Student: The target is a bacterial DUF7884 domain-containing protein: MGISAQRAVPILRRLFGHLPSGVAFRLWDGAPVTLGAGAPACTVVLHRPETFSRLVRDPSPLNFAEAYVEGDIDIEGDLFAAMRLANSIEDLRVSFVDRVRILLALVRG

The starting minibinder is: MRKELRRFIENYTAEELGEIIDDFKATMDASPDYEEFAEKMRASDSLAGRLFRELDRRNPDLAEKFVLLLLAEAKEERLRQ

Here is the predicted structure of the unmutated complex.
């Protein structure tokens, strides 16, 4: 059993909602989520809640790239925008408090 | 696909991979999107360009995924220093 798509939205908003570039997600229930300040340059398709949980538990460009290469996620649109997005999460240096909040959200799901 | 991509990486020395990574990074920074990146790589005489063209000839999806995986691994390596 994995986190529900509804519970994933607040986590995505916390990770990506403050970014100046736009990004969209399509969750495993088919729900679209649009985040960031601009028009989305790409859509990240998350097929399974387990993939989502793995990626947000350890957010890194390598984990993102491996998920894409293995087909656990799909990218629609500009692939370089998706890569810049992954880099932006690492460059933001997500705070200890935010990481704890994200982990607690995953456990409650 | 990941195993196939890692086999390509294993065929290069650390110095050669560094050159390839540097060229991929510089070209990515100079390109507004992947299509322009790929066009520049196809025209390049560098080691990165030759490798990109070989992968692109086999399967354009393979070339795209190789670039992403290599850059992601390089970024992870630098952060683990």
């Amino acid at each position: 059993m994995g986190i529900s798509a509804q519970r994933a939205v607040p986590i995505l908003r916390r990770l990506f909602g403050h970014l100046p570039s736009g990004v969209a997600f399509r969750l495993w229930d088919g729900a679209p989520v649009t985040l960031g300040a601009g028009a989305p340059a790409c859509t990240v398709v998350l097929h399974r809640p387990e993939t989502f949980s793995r990626l947000v538990r350890d957010p890194s460009p390598l984990n993102f790239a491996e998920a894409y290469v293995e087909g656990d996620i799909d990218i629609e649109g500009d692939l370089f925008a998706a890569m810049r997005l992954a880099n932006s999460i690492e460059d933001l240096r997500v705070s200890f408090v935010d990481r704890v909040r994200i982990l607690l959200a995953l456990v409650r799901g | 696909m990941r195993k196939e991509l890692r086999r390509f990486i294993e065929n290069y020395t650390a110095e050669e991979l560094g050159e390839i990574i540097d060229d991929f990074k510089a070209t990515m920074d100079a390109s507004p999107d992947y299509e322009e990146f790929a066009e520049k790589m196809r025209a390049s005489d560098s080691l990165a360009g030759r490798l990109f063209r070989e992968l692109d000839r086999r399967n354009p999806d393979l070339a795209e995924k190789f670039v992403l995986l290599l850059l992601a691994e390089a970024k992870e390596e630098r952060l683990r220093q």

Where do they meet?

Tutor: The binder's fifth helix lies along a largely hydrophobic, helical target surface that includes Pro61, Leu62, Tyr68, Leu79 and Met83. Binder Met28, Tyr34 and Phe37 gather around target Phe80, while binder Arg2 pairs with target Glu66. Every structure and binding effect here is computed, not measured. Each step alters the template, the best design so far.

Student: The first step is Met28Arg/Glu76Arg. Met28 touches target Phe80 and Met83, and Glu76 touches target Leu62, near the like-charged Glu90.

Tutor: The pair underperforms in silico. No reliable pose emerges, so contacts cannot tell us which change is responsible.

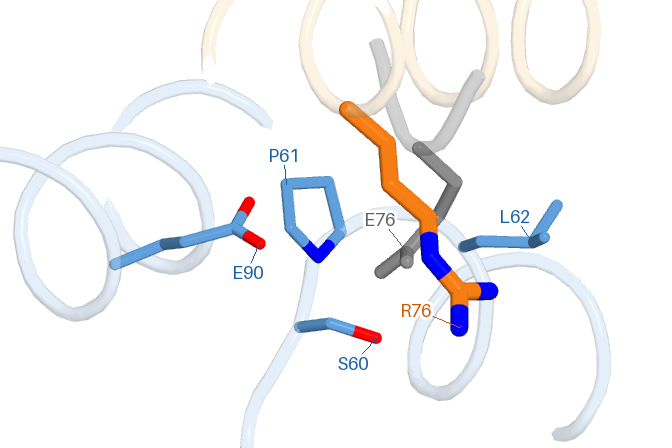
Glu76Arg near target Leu62 and Glu90, with the old side chain gray, the new one orange and target residues blue. Dashes in these pictures mark polar contacts in a single prediction; the text counts only contacts that most of the models share.

Student: What about Phe37Tyr/Glu76Asp, changing the ring against target Phe80 and that same glutamate?

Tutor: It is predicted to bind worse, and its placement is uncertain. Either the added hydroxyl or the shorter acid could be at fault.

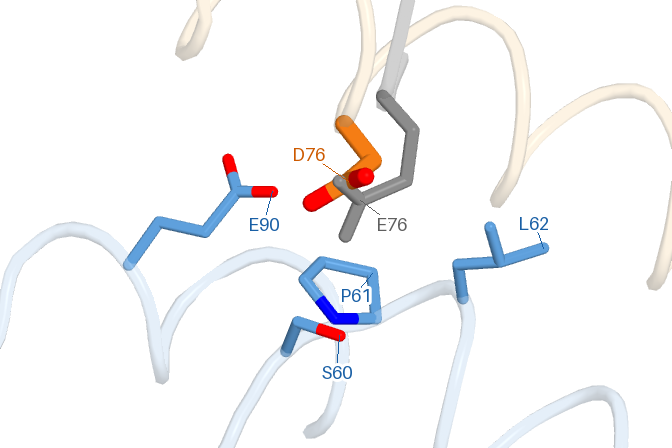
Glu76Asp beside target Pro61, Leu62 and Glu90.

Student: And Phe37Leu/Glu73Val, where the old residues meet target Phe80 and Leu62, respectively?

Tutor: This underperforms in silico, without a convincing pose. Losing the ring may matter, but the valine confounds that reading.

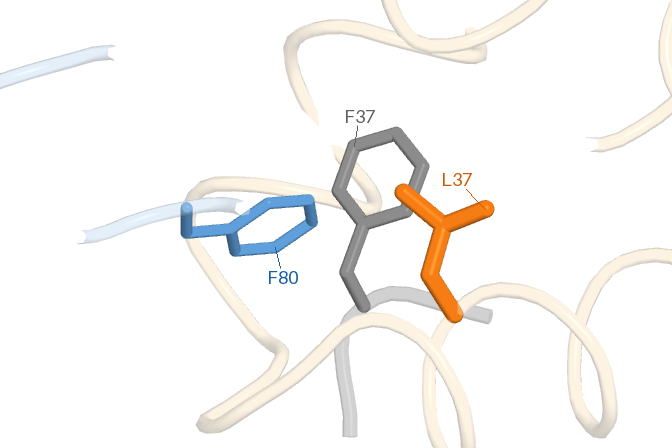
Phe37Leu beside target Phe80.

Student: What does Phe37Met do alone, at that contact with target Phe80?

Tutor: Predicted binding is worse, with no dependable pose. Methionine is also hydrophobic, so the flat, rigid ring probably matters, against the target or within the binder's fold.

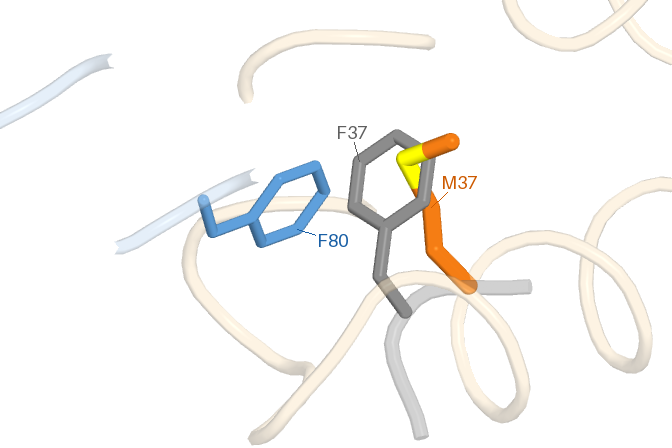
Phe37Met next to target Phe80.

Student: Next is Arg2Gln/Asp61Arg. Arg2 forms a salt bridge with target Glu66, and Asp61 grazes target Tyr68.

Tutor: It underperforms in silico and cannot be placed reliably. Removing a positive charge beside target Glu66 and Glu70 is one possible cost.

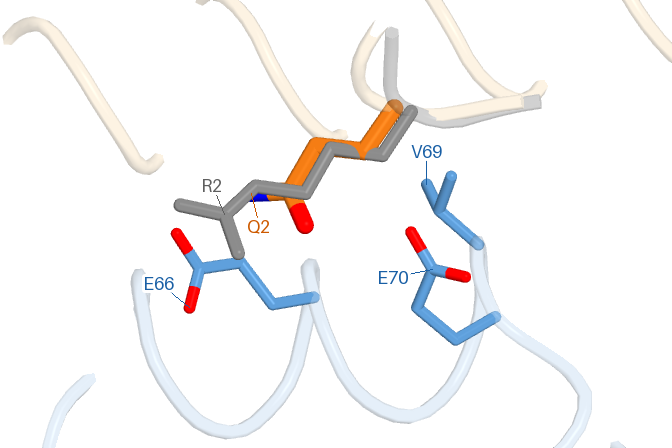
Arg2Gln, overlaid on the earlier pose, with target Glu66, Val69 and Glu70.

Student: How about Leu68Glu/Glu76Trp? Leu68 rests against target Tyr68, Leu79 and Met83, and Glu76 against target Leu62.

Tutor: The variant is predicted to bind worse, its pose unresolved. Burying a carboxylate among hydrophobic groups is probably costly, though the bulky tryptophan may contribute.

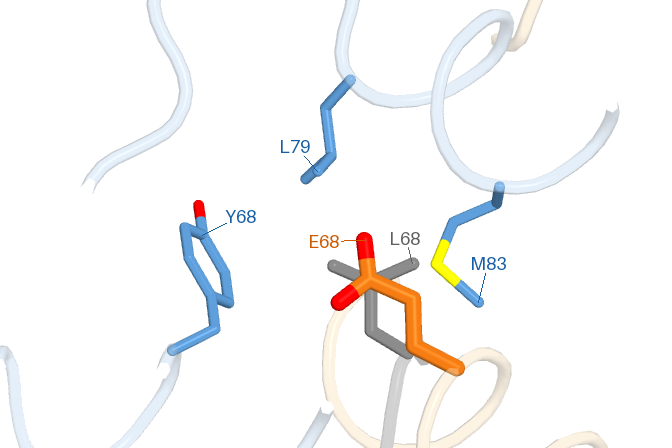
Leu68Glu among target Tyr68, Leu79 and Met83.

Student: And Asp33Gly/Tyr34Val? Loop residue Asp33 brushes target Asp78 and Phe80, and Tyr34 leans on that same Phe80.

Tutor: It underperforms in silico, with no trustworthy pose. A looser loop or lost aromatic surface might explain it. The starting design remains the template.

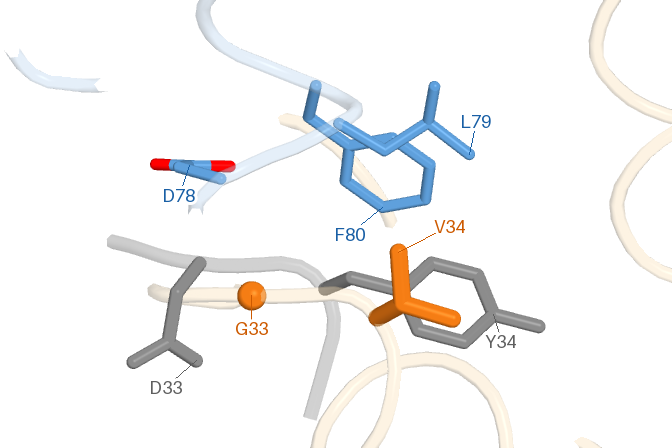
Asp33Gly/Tyr34Val near target Asp78, Leu79 and Phe80.

Student: Then comes Leu68Phe/Lys75Glu. Leu68 occupies that hydrophobic patch, while Lys75 touches target Pro61 and Asn87 and pairs with target Asp91.

Tutor: This outperforms the template in silico and replaces it. Phe68 keeps leucine's partners and adds target Phe64, Ala65 and Ile75, while Glu75 loses the salt bridge. Fuller packing plausibly outweighs that loss, although neither change is tested alone.

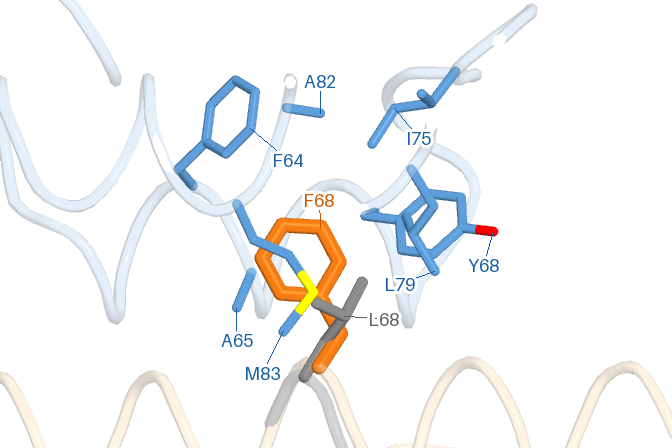
Leu68Phe among target Phe64, Ala65, Tyr68, Ile75, Leu79 and Met83.

Student: What about Met28Arg alone? In this template, Met28 contacts only target Phe80.

Tutor: It is predicted to bind better and is kept. Arg28 still lies against Phe80, perhaps because its long chain and flat, charged tip suit an aromatic ring. The first step had both a second change and a different template, and either could explain the contrast.

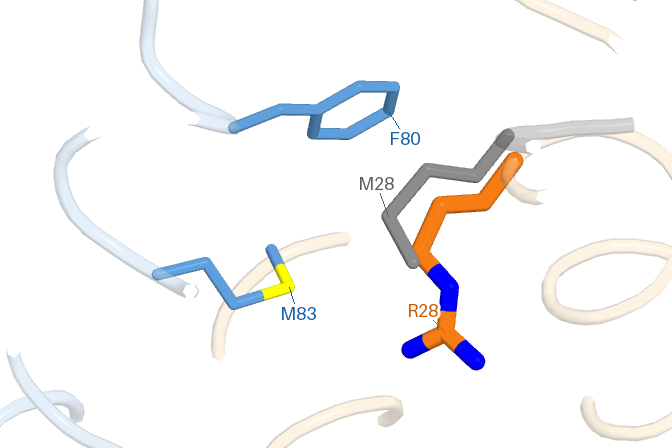
Met28Arg with target Phe80 and Met83.

Student: And Phe37Leu/Glu75Tyr? Phe37 meets target Phe80, and Glu75 meets target Pro61 and Asn87.

Tutor: Predicted binding is far worse, with no credible pose. That fits a need for phenylalanine at binder position 37, though the tyrosine may share the blame.

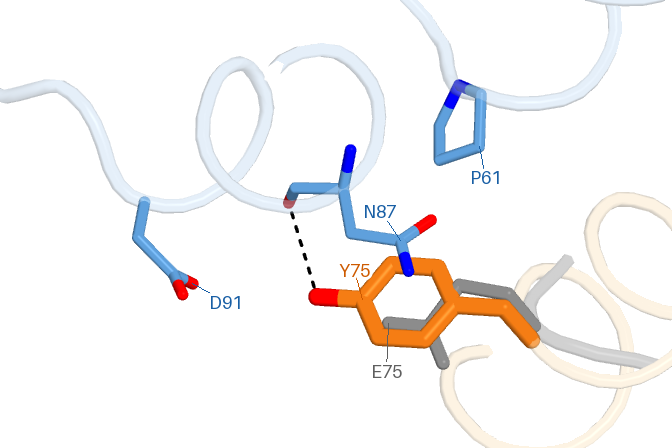
Glu75Tyr near target Pro61, Asn87 and Asp91.

Student: Next is Asp33Asn/Glu64Asp. Asp33 skims target Asp78 and Phe80, and Glu64 hydrogen-bonds to target Tyr68.

Tutor: The pair outperforms in silico and is carried forward. Both new residues make only glancing contact, but binder Lys65 now bonds to the backbone of target Tyr68, and binder Phe68 reaches target Ala86. The shorter acid may let the helix settle, or asparagine may ease repulsion from Asp78.

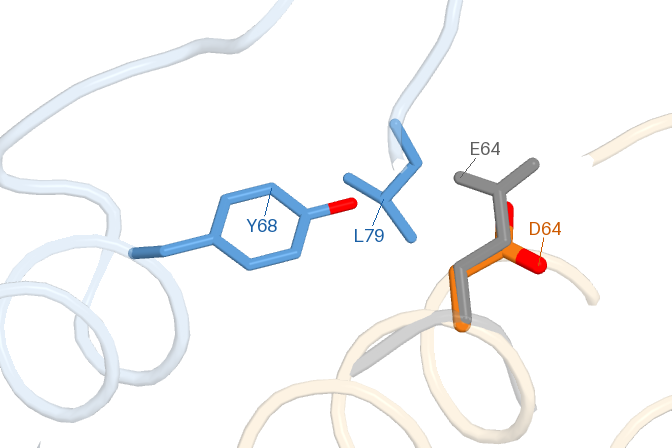
Glu64Asp beside target Tyr68 and Leu79.

Student: What of Arg28Gln/Asp64Glu? Arg28 lies on target Phe80, and Asp64 just reaches target Tyr68 and Leu79.

Tutor: It is predicted to bind worse. Gln28 still touches Phe80 and Glu64 regains its hydrogen bond, but the contacts just gained by binder Lys65 and Phe68 disappear. Restoring one bond may cost others, though losing arginine could also matter.

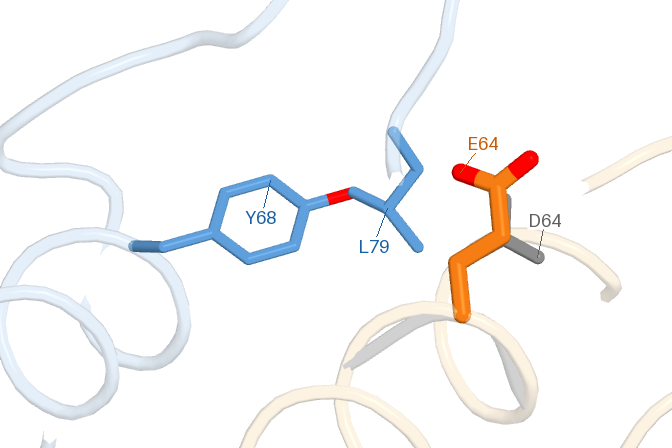
Asp64Glu beside target Tyr68 and Leu79.

Student: And Ala72Val, where the fifth-helix alanine touches only target Pro61?

Tutor: Valine outperforms alanine in silico and joins the template. It contacts target Pro61, Ala65, Met83 and Ala86, with a backbone hydrogen bond to target Asn87. Its extra methyl groups probably fill space that alanine leaves empty.

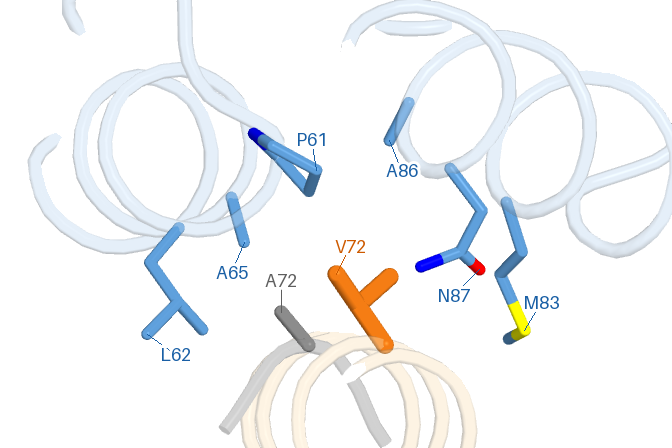
Ala72Val among target Pro61, Ala65, Met83, Ala86 and Asn87.

Student: How does Arg2Lys/Phe37Arg fare? Arg2 now pairs with target Glu66 and Glu70, and Phe37 still meets target Phe80.

Tutor: It underperforms by a wide margin in silico, leaving the pose uncertain. Lysine preserves the charge, so swapping the ring for arginine seems the likelier cause.

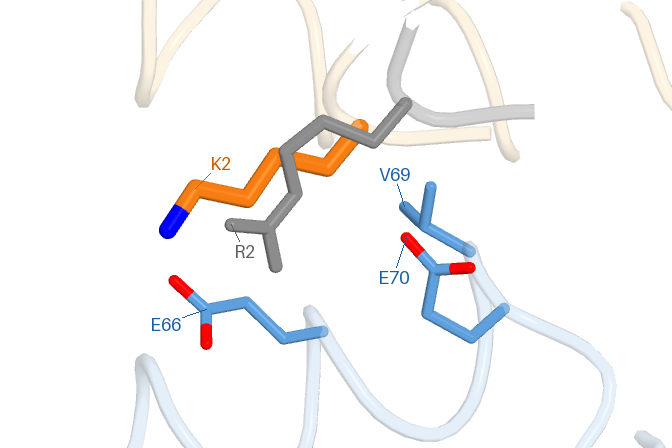
Arg2Lys, overlaid on the earlier pose, with target Glu66, Val69 and Glu70.

Student: What about Leu71Ile, at a contact with target Met83?

Tutor: It is predicted to bind worse. Ile71 keeps that contact, while binder Glu76 trades target Asn87 and Glu90 for Leu62. Branching near the backbone may nudge the helix, but the contacts give no clear explanation.

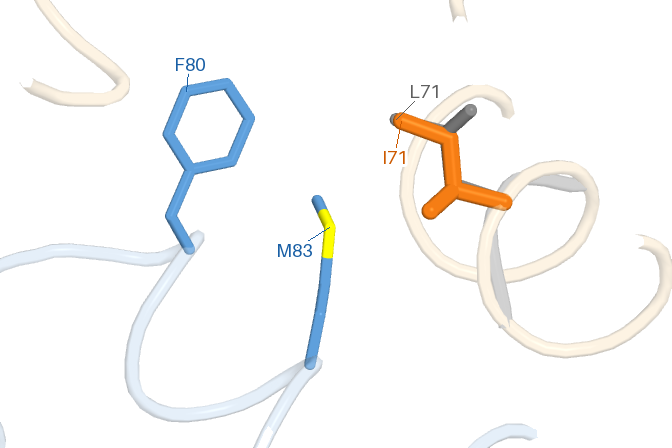
Leu71Ile with target Phe80 and Met83.

Student: And Phe68Trp? Phe68 is surrounded by target Phe64, Ala65, Tyr68, Ile75, Leu79, Ala82, Met83 and Ala86.

Tutor: With tryptophan, the design is predicted to bind far worse. Trp68 misses target Phe64 and Ala86, and binder Tyr34 and Val72 both lose target Met83. The larger ring probably overfills the pocket and props its neighbours away.

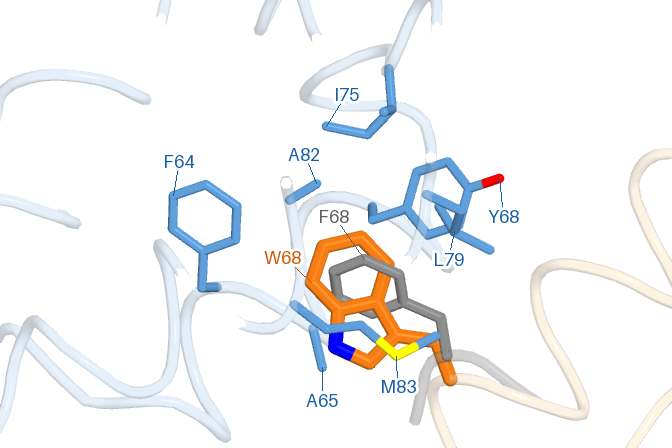
Phe68Trp among target Phe64, Tyr68, Ile75, Leu79 and Met83.

Student: What happens with Glu73Lys/Glu76Leu? Glu73 touches target Leu62. Glu76 touches target Pro61 and Glu90 and hydrogen-bonds to target Asn87.

Tutor: The pair outperforms in silico and is kept. Lys73 stays on Leu62, while Leu76 gives up the hydrogen bond and covers target Pro61, Leu62 and Glu90. Binder Arg80 now meets Glu90 too. Less repulsion and more nonpolar contact are plausible reasons, but the changes cannot be credited separately.

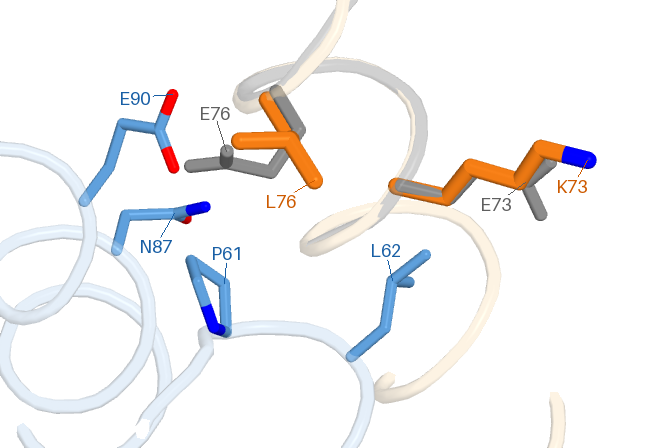
Glu73Lys/Glu76Leu near target Pro61, Leu62, Asn87 and Glu90.

Student: Which design is best overall?

Tutor: That one, which has a confidently modelled interface and is predicted to bind far better than the start. It carries Met28Arg/Asp33Asn/Glu64Asp/Leu68Phe/Ala72Val/Glu73Lys/Lys75Glu/Glu76Leu, and its sequence is: MRKELRRFIENYTAEELGEIIDDFKATRDASPNYEEFAEKMRASDSLAGRLFRELDRRNPDLADKFVFLLLVKAELERLRQ

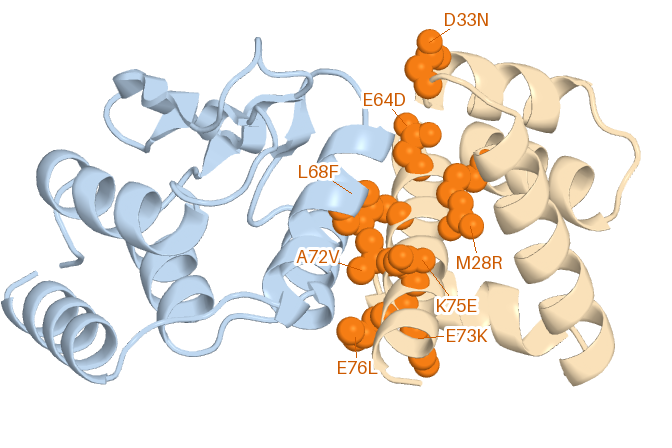
The final complex, with the target pale blue, the binder pale orange and side chains that differ from the start as orange spheres.

Student: So what does this target want from a binder?

Tutor: The predictions favor a helix with closely fitted hydrophobic side chains: Phe68 in the pocket between target Tyr68 and Met83, Val72 beside it, and leucine over isoleucine at 71. Around target Phe80, they favor binder Phe37 and Arg28, with Tyr34 retained.

Less certainly, since the evidence comes from paired changes, they favor binder Arg2 facing target Glu66, Leu76 rather than an acid near target Glu90, and binder Asn33, Asp64 and Lys73. They argue against replacing binder Phe37, crowding the pocket with tryptophan and, probably, burying a charge there.